User: How can a nanobody grip a site where exposed hydrophobic side chains lie among charged ones? The target is a bacterial DNA polymerase beta domain protein region.

Target sequence: MTPSIESDPILRAFLERIASVRPLIKRIVLFGSRARGTHRSDSDYDVLLVVSRKDDALLDVLYDAVMDVLLEHGRLVSLKVFPEREFSRLQSLRSPFMEHVNREGVLIG

Starting nanobody: QVQLVESGGGLVQAGGSLRLSCAASGFTFRILARYWYRQAPGKEREWVAAIRLSSSDSRYADSVKGRFTISRDNAKNTVYLQMNSLKPEDTAVYYCNVLYKDSDNELELYWGQGTQVTVSA

Co-folded model of the target and the binder:
């Protein structure tokens, strides 16, 4: 895997820009083609966030970070944001989406 | 039915100007921002300009600062890209897009079909 996920400049920029709300985020998981290593250079970053509560103030910070990373790097961080209860429910149901995340997801925060 | 309709592209001499338009319709979701990207043959897509709809804050790539201006007409749900002092290097297909929150409250980027801008020396 080249470059490593830990040193990816887009992921680092996104994580820096959400630092102010990090205490509200329980889990940050990269999935999709960039987690698999099958991506193109212009592929989106598929990122799942498990949060304590999905409120407008948190979402505003997350959306601003996505827009700023788009401006800075020209790449979309495509977010899926779940409250912790909903994430746990989806895991217990073993939905096709959750099976993909569990199989290929890389914890990045 | 969601649609983005781009227009205003064409052939222009270096030093000239063009104004691109992008009308959005059929969005029942909250639109957060509008973007312009471009792609020249054999190159990766390049972000050009953006405008946040909540604040009208606008941003530009360094390669176009001072020459391009993004603006909007909310009554028409339309964004514009005024391109002045055009250079052959600006030749590309220009795409508009919409950053919006879908029915599952997830951020999505919807792309237009693109409009060709060709700048001759």
């Amino acid at each position: 895997m080249t470059p490593s996920i830990e040193s990816d400049p887009i992921l680092r920029a996104f994580l820096e820009r959400i630092a102010s709300v990090r205490p509200l985020i329980k889990r940050i998981v990269l999935f999709g083609s960039r987690a698999r290593g099958t991506h193109r250079s212009d592929s989106d970053y598929d990122v799942l966030l498990v949060v304590s509560r999905k409120d407008d103030a948190l979402l505003d910070v997350l959306y601003d970070a996505v827009m700023d990373v788009l401006l800075e790097h020209g790449r979309l961080v495509s977010l899926k944001v779940f409250p912790e209860r909903e994430f746990s429910r989806l895991q217990s149901l073993r939905s096709p989406f959750m099976e993909h995340v569990n199989r290929e997801g890389v914890l990045i925060g | 039915q969601v649609q983005l309709v781009e227009s205003g592209g064409g052939l222009v001499q270096a030093g000239g100007s063009l104004r691109l338009s992008c009308a959005a319709s059929g969005f029942t979701f909250r639109i957060l921002a509008r973007y312009w990207y471009r792609q020249a043959p054999g190159k990766e897509r390049e972000w050009v300009a953006a405008i946040r709809l909540s604040s009208s804050d606008s941003r530009y790539a360094d390669s176009v600062k001072g020459r391009f201006t993004i603006s909007r007409d909310n009554a028409k749900n339309t964004v514009y890209l005024q391109m002045n002092s055009l250079k052959p290097e600006d030749t590309a297909v220009y795409y508009c897009n919409v950053l919006y929150k879908d029915s599952d409250n997830e951020l999505e980027l919807y792309w237009g079909q693109g409009t060709q801008v060709t700048v001759s020396a």

Advisor: It has to cover the nonpolar surface without stranding nearby charges. A target helix presents Y63, V66, M67, L70 and L71 beside the acidic D60, D64 and D68. Initially, binder Y35 meets target L70, R52 pairs with target D68, and CDR3 reaches target Y63, V66, L76 and K80. Numbering runs sequentially along each chain, not by an antibody scheme. All structures and binding effects here are computed, and none is an experimental measurement.

User: What does Y35H+R59N+L99R do?

Advisor: It comes out behind in the prediction, so the starting design remains the parent, the best design so far. Binder Y35 and R59 originally cover target L70 and L71, while L99 grazes target L76. Polar replacements may suit these leucines poorly, but the variant has no reliable pose to check.

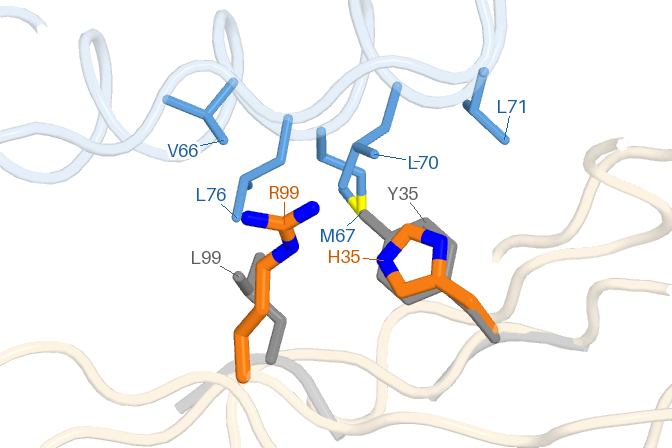
Y35H and L99R overlaid on the parent's pose near target L70 and L76, with old side chains gray, new ones orange and target residues blue. Each close-up shows one of several predicted models, with close polar atoms joined by dashes; the text follows the consensus of the predictions, so the two can differ.

User: And L32E+Y35H+L99Y+K101L?

Advisor: This underperforms in silico, again without a trustworthy pose. It replaces the binder side chains touching target L70 and Y63. Both variants so far share Y35H, which makes it a suspect without isolating it.

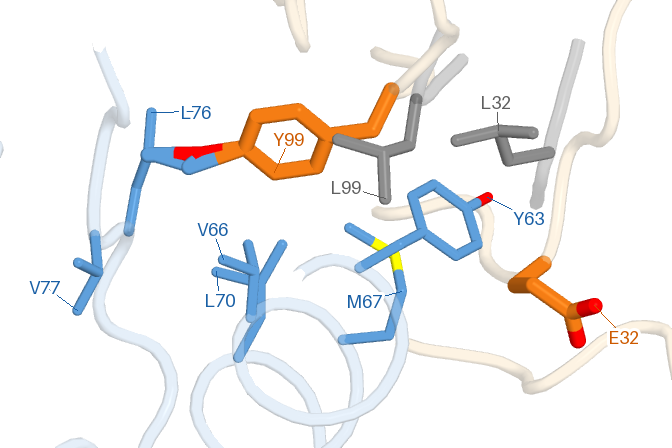
L99Y and L32E near target Y63, M67 and L70.

User: What about Y35W+K101R+E106D?

Advisor: Predicted affinity rises sharply, and this becomes the parent. In CDR1, W35 offers target L70 a larger ring. In CDR3, R101 keeps the contact with target Y63 and adds a salt bridge to target D60, while the shorter D106 switches partners from target K80 to K54. Any of these could contribute.

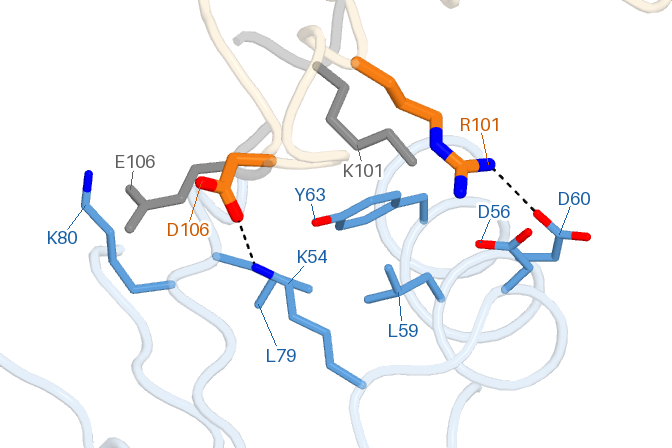
K101R and E106D with target K54, D60, Y63 and K80.

User: How does L32K+D106E+L107V compare?

Advisor: It is predicted to bind much more weakly. Binder K32 gains a salt bridge to target D60, but E106 swings back from target K54 to K80, and framework R45 loses a hydrogen bond to target D42. V107 still touches target Y63 and V66, perhaps less snugly than leucine.

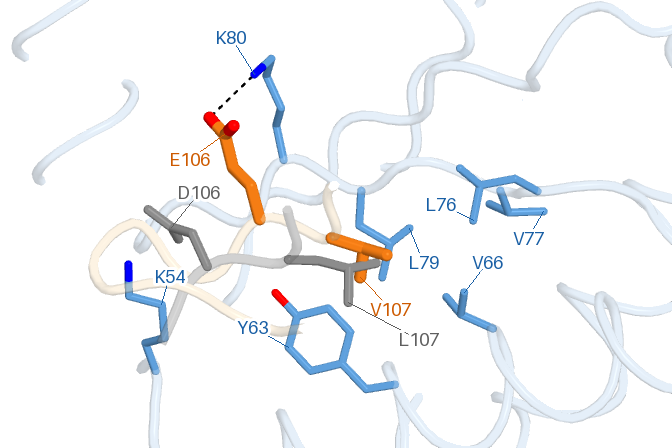
L107V and D106E with target K54, Y63, V66 and K80.

User: What does L99M do alone?

Advisor: It is expected to help and is carried forward. This CDR3 side chain shifts from target M67 and L76 to V66, and binder R101 gains a salt bridge to target D56. Flexible, unbranched methionine may fit the helix surface more easily.

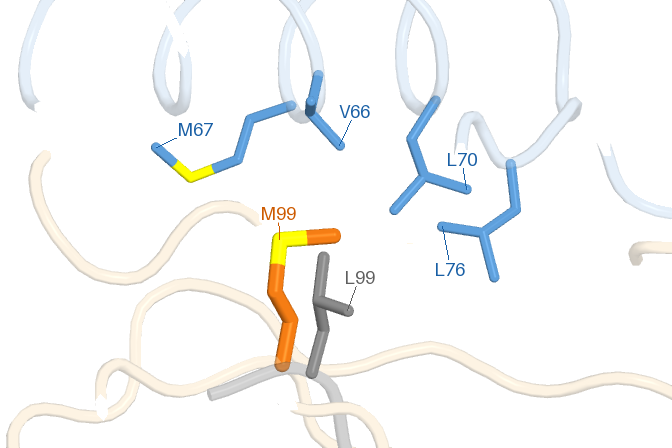
L99M with target V66, M67 and L76.

User: And L107Q?

Advisor: Predicted affinity falls. The binder's glutamine forms hydrogen bonds to the backbone of target V77 and L79, but gives up leucine's contact with target V66. Those bonds replace bonds to water, so they may not repay the lost nonpolar contact.

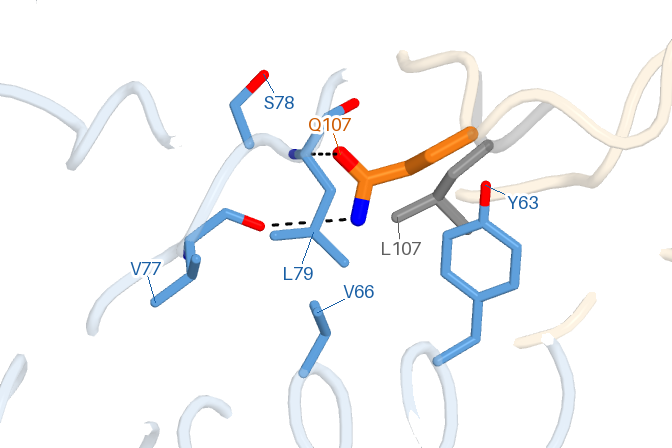
L107Q with target Y63, V66, V77 and L79.

User: Does S55T matter?

Advisor: The prediction is essentially unchanged, and the parent stays. Neither side chain at this CDR2 position makes lasting contact with the target.

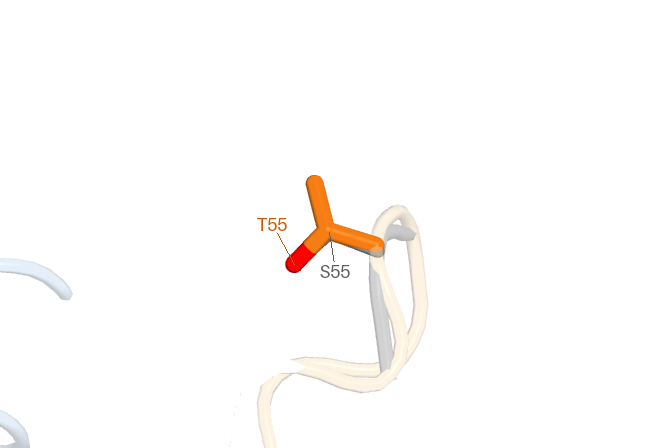
S55T, with no target residue close enough to draw.

User: What happens with L32A+I51L+D57F+R59K?

Advisor: It comes out far behind in the prediction, and the pose moves. Binder K59 pairs with target D68 and E72, replacing arginine's contacts and backbone hydrogen bonds at target L71 and E72. A32 leaves target M67 for Y63, L51 only brushes M67, and F57 finds no partner. Framework E44 also loses target S41, so the cost may lie in the overall rearrangement.

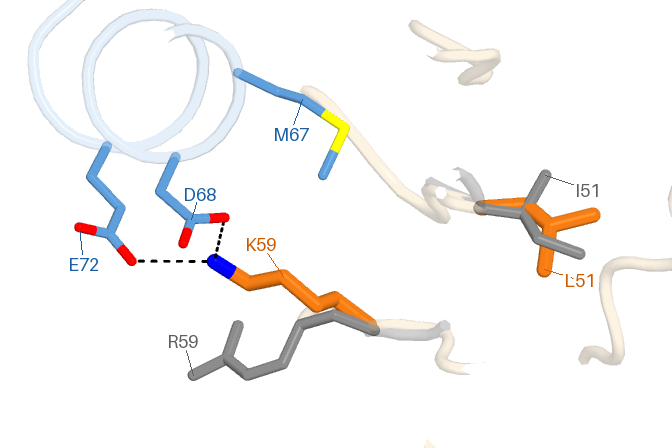
R59K and I51L near target M67, D68 and E72, with the old binder overlaid on the new pose.

User: How about D104S+L107Q+L109T?

Advisor: It is level with the parent in silico and is not adopted. Binder Q107 again trades target V66 for backbone hydrogen bonds, T109 still touches target L76, and S104 stays peripheral. Since L107Q alone is expected to hurt, its companions apparently compensate. Binder M99 gains contact with target M67, but the contacts give no clear explanation.

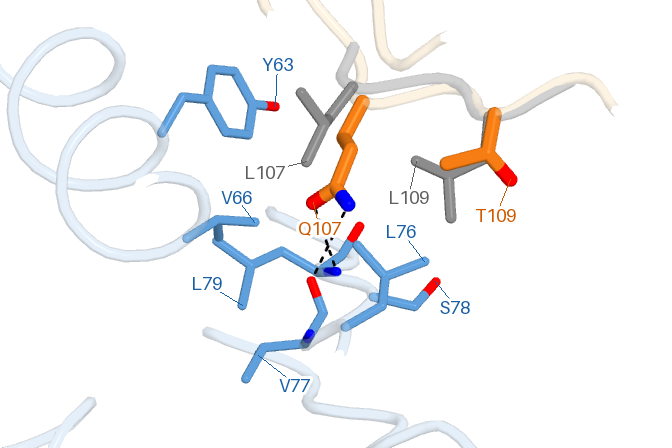
L107Q and L109T with target V66, L76, V77 and L79.

User: And D106E+L107Q+L109D?

Advisor: Predicted affinity drops steeply. Binder D109 abandons target L76 and sits near target D44, where like charges should repel. E106 exchanges target K54 for K80, and Q107 loses target V66. The damage seems to spread along CDR3, as R101 loses target Y63 and N105 its bond to target D56.

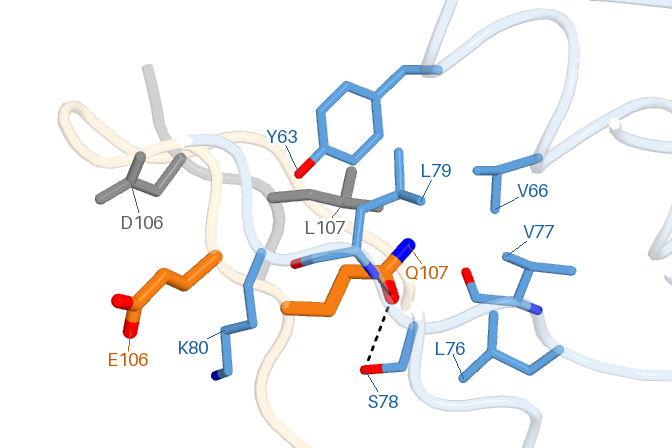
L107Q and D106E with target Y63, V66, L79 and K80.

User: What does N105G do?

Advisor: It is expected to hurt. Binder N105 hydrogen-bonds to target D56 and rests against target L59. Glycine loses both, keeping only a backbone bond to target Y63, and may also loosen CDR3.

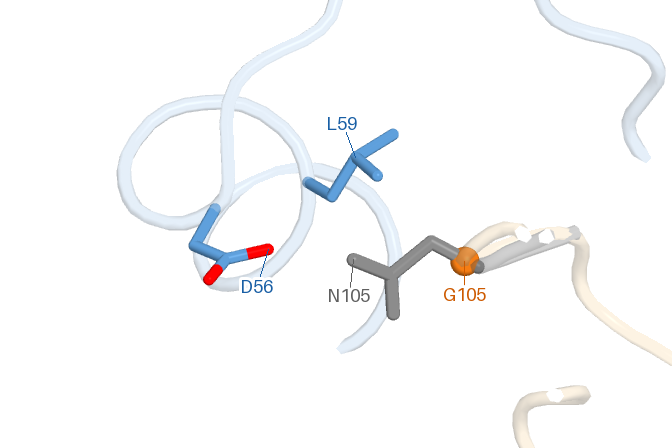
N105G with target D56 and L59.

User: What about D104S+N105Q+L109Q?

Advisor: This is predicted to bind more weakly. Binder Q105 keeps target L59 but misses D56, suggesting that asparagine's length matters. Q109 still touches target L76, S104 remains marginal, and M99 slips off target V66, so the blame may be shared.

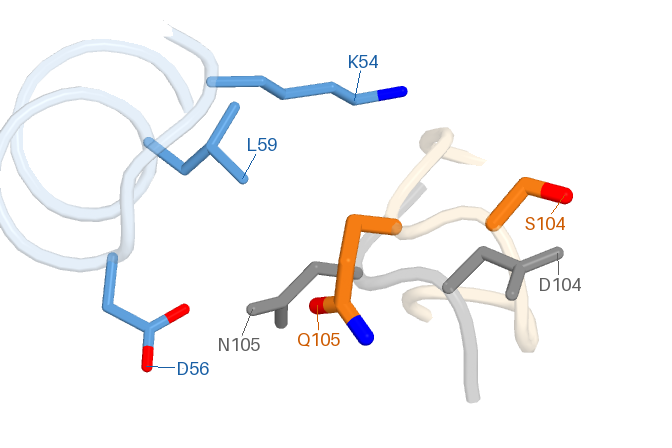
N105Q and D104S with target K54, D56 and L59.

User: How does R30E+A33L+R59Y+L109F fare?

Advisor: It outperforms the parent in silico and replaces it. In CDR1, L33 extends alanine's reach from target M67 to L71, while F109 in CDR3 covers target S78 as well as L76. Binder E30 forfeits a salt bridge to target D60, and Y59 keeps target L71 without arginine's hydrogen bonds. Broader nonpolar coverage plausibly outweighs those losses.

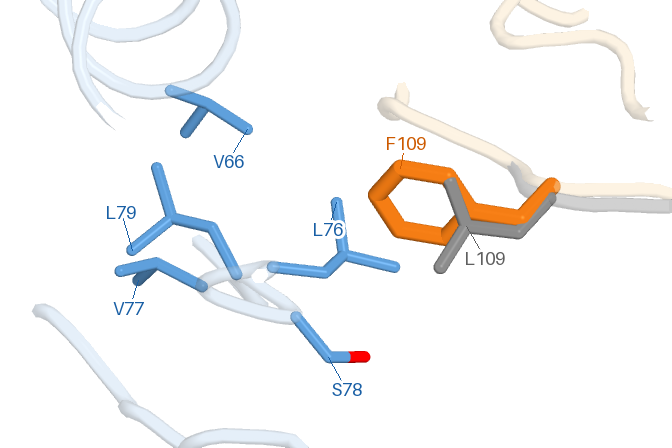
L109F with target L76 and S78.

User: And Y59F+D106E+L107E+E108A?

Advisor: It underperforms badly in silico. Binder E107 loses target V66 and brings charge to a nonpolar patch, while F109 loses target S78. F59 retains target L71, and position 108 has no steady contact either way. E106 keeps target K54 here, so a switch of lysines cannot explain every setback involving D106E.

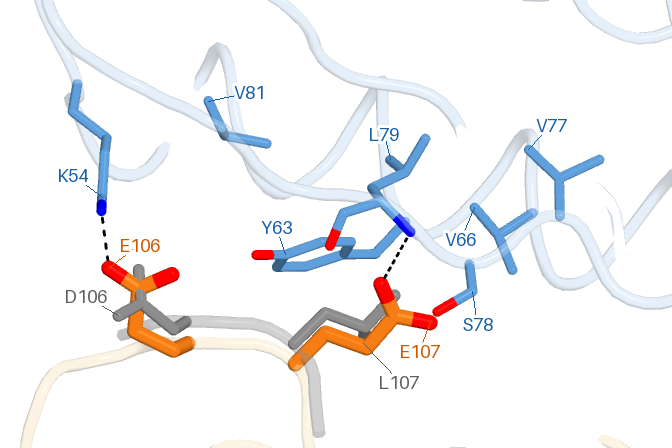
L107E and D106E with target K54, Y63, V66 and L79.

User: What about L33W+A50E+D106F+F109Y?

Advisor: Predicted affinity falls a long way, and no dependable pose emerges. Binder F106 cannot form a salt bridge to target K54, W33 might crowd target M67 and L71, and E50 could put charge beside that leucine. These remain guesses, as does any effect of Y109's added hydroxyl.

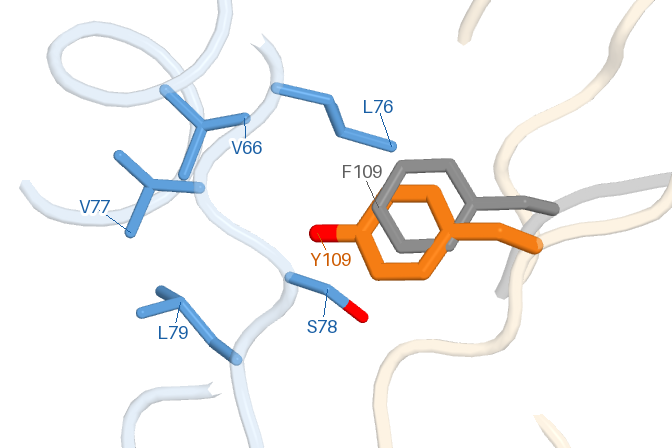
F109Y near target L76 and S78.

User: What does L33V+N105G+L107Q give?

Advisor: It is expected to hurt considerably. Binder V33 no longer reaches target L71, G105 loses target D56, and Q107 loses target V66. The last two substitutions each come out behind alone, and their costs may accumulate.

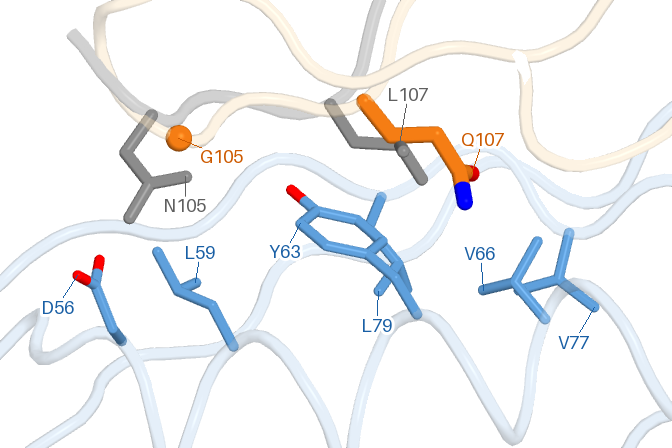
L107Q and N105G with target D56, L59, Y63 and V66.

User: And L32Y+Y59E+R101N+D104L?

Advisor: The variant is predicted to bind far more weakly. Binder N101 hydrogen-bonds to target Y63 but loses arginine's salt bridge to target D60. Y32 leaves target M67, E59 puts an acid against target L71, and L104 stays peripheral. Binder N105 also loses its bond to target D56, so several anchors give way together.

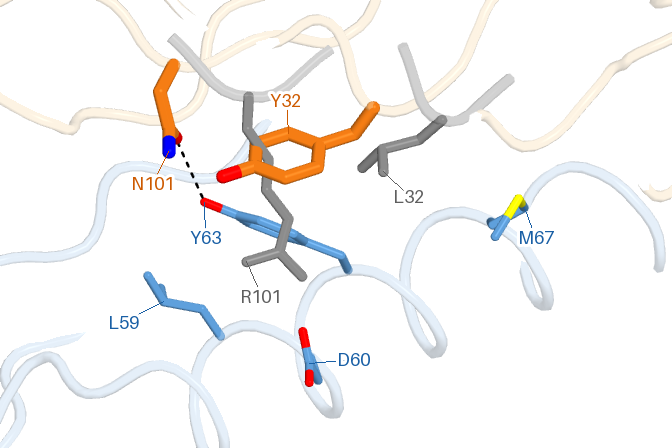
R101N and L32Y with target D60, Y63 and M67.

User: How does D57E+Y59R+D104K do?

Advisor: It comes out ahead in the prediction and becomes the parent. The direct contacts change little: binder R59 lies against target L71 as tyrosine does, E57 just brushes it, and K104 hardly reaches target K54. Elsewhere, binder L33 gains target L70 and E44 engages target S41 further. A more positive binder may suit this acidic site, but the cause is unresolved.

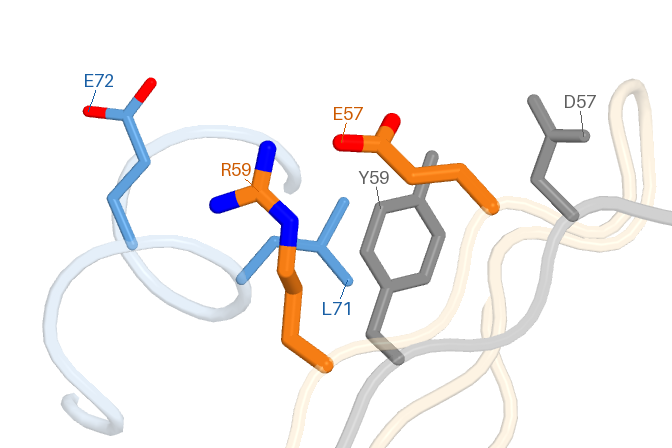
Y59R and D57E with target L71 and E72.

User: Which design is best overall?

Advisor: That last variant, predicted to bind far more tightly than the start. It carries R30E+A33L+Y35W+D57E+L99M+K101R+D104K+E106D+L109F, and its modelled interface is confident.

Final nanobody: QVQLVESGGGLVQAGGSLRLSCAASGFTFEILLRWWYRQAPGKEREWVAAIRLSSSESRYADSVKGRFTISRDNAKNTVYLQMNSLKPEDTAVYYCNVMYRDSKNDLEFYWGQGTQVTVSA

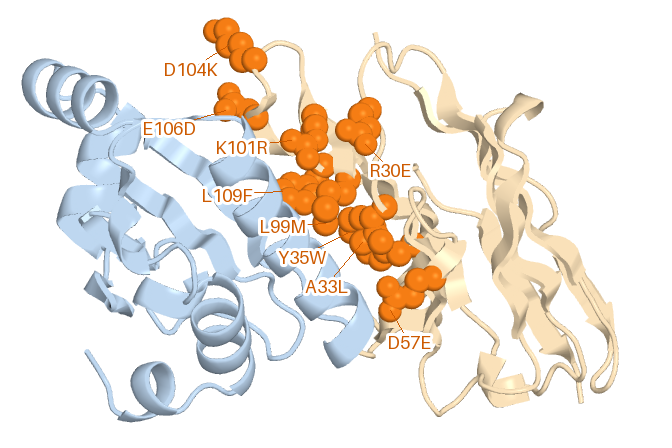
The final complex, with the target pale blue, the binder pale orange and side chains that differ from the start as orange spheres.

User: So what does this target want from a binder?

Advisor: The predictions favor a nonpolar center with well-placed polar partners around it. Binder L32, L33, W35, W47 and M99 cover target V66, M67, L70 and L71. Leucine at 107 meets target Y63 and V66, and phenylalanine at 109 covers target L76 and S78.

Around that center, they favor binder arginines at 52, for target D64 and D68, and at 101, for target D60. Short polar side chains suit the CDR3 tip, with N105 bonding to target D56 and D106 to target K54. Framework E44 and R45 hold the target loop from S41 to D44.

They disfavor removing the asparagine at binder 105 and generally making 107 polar. Acids at 107 or 109, and a return to glutamate at 106, appear only in variants that fall far behind in the prediction. Only L99M is isolated as a predicted gain, so the other favorable substitutions are supported as combinations. A new salt bridge or hydrogen bond is not enough to expect tighter binding when it costs an existing anchor.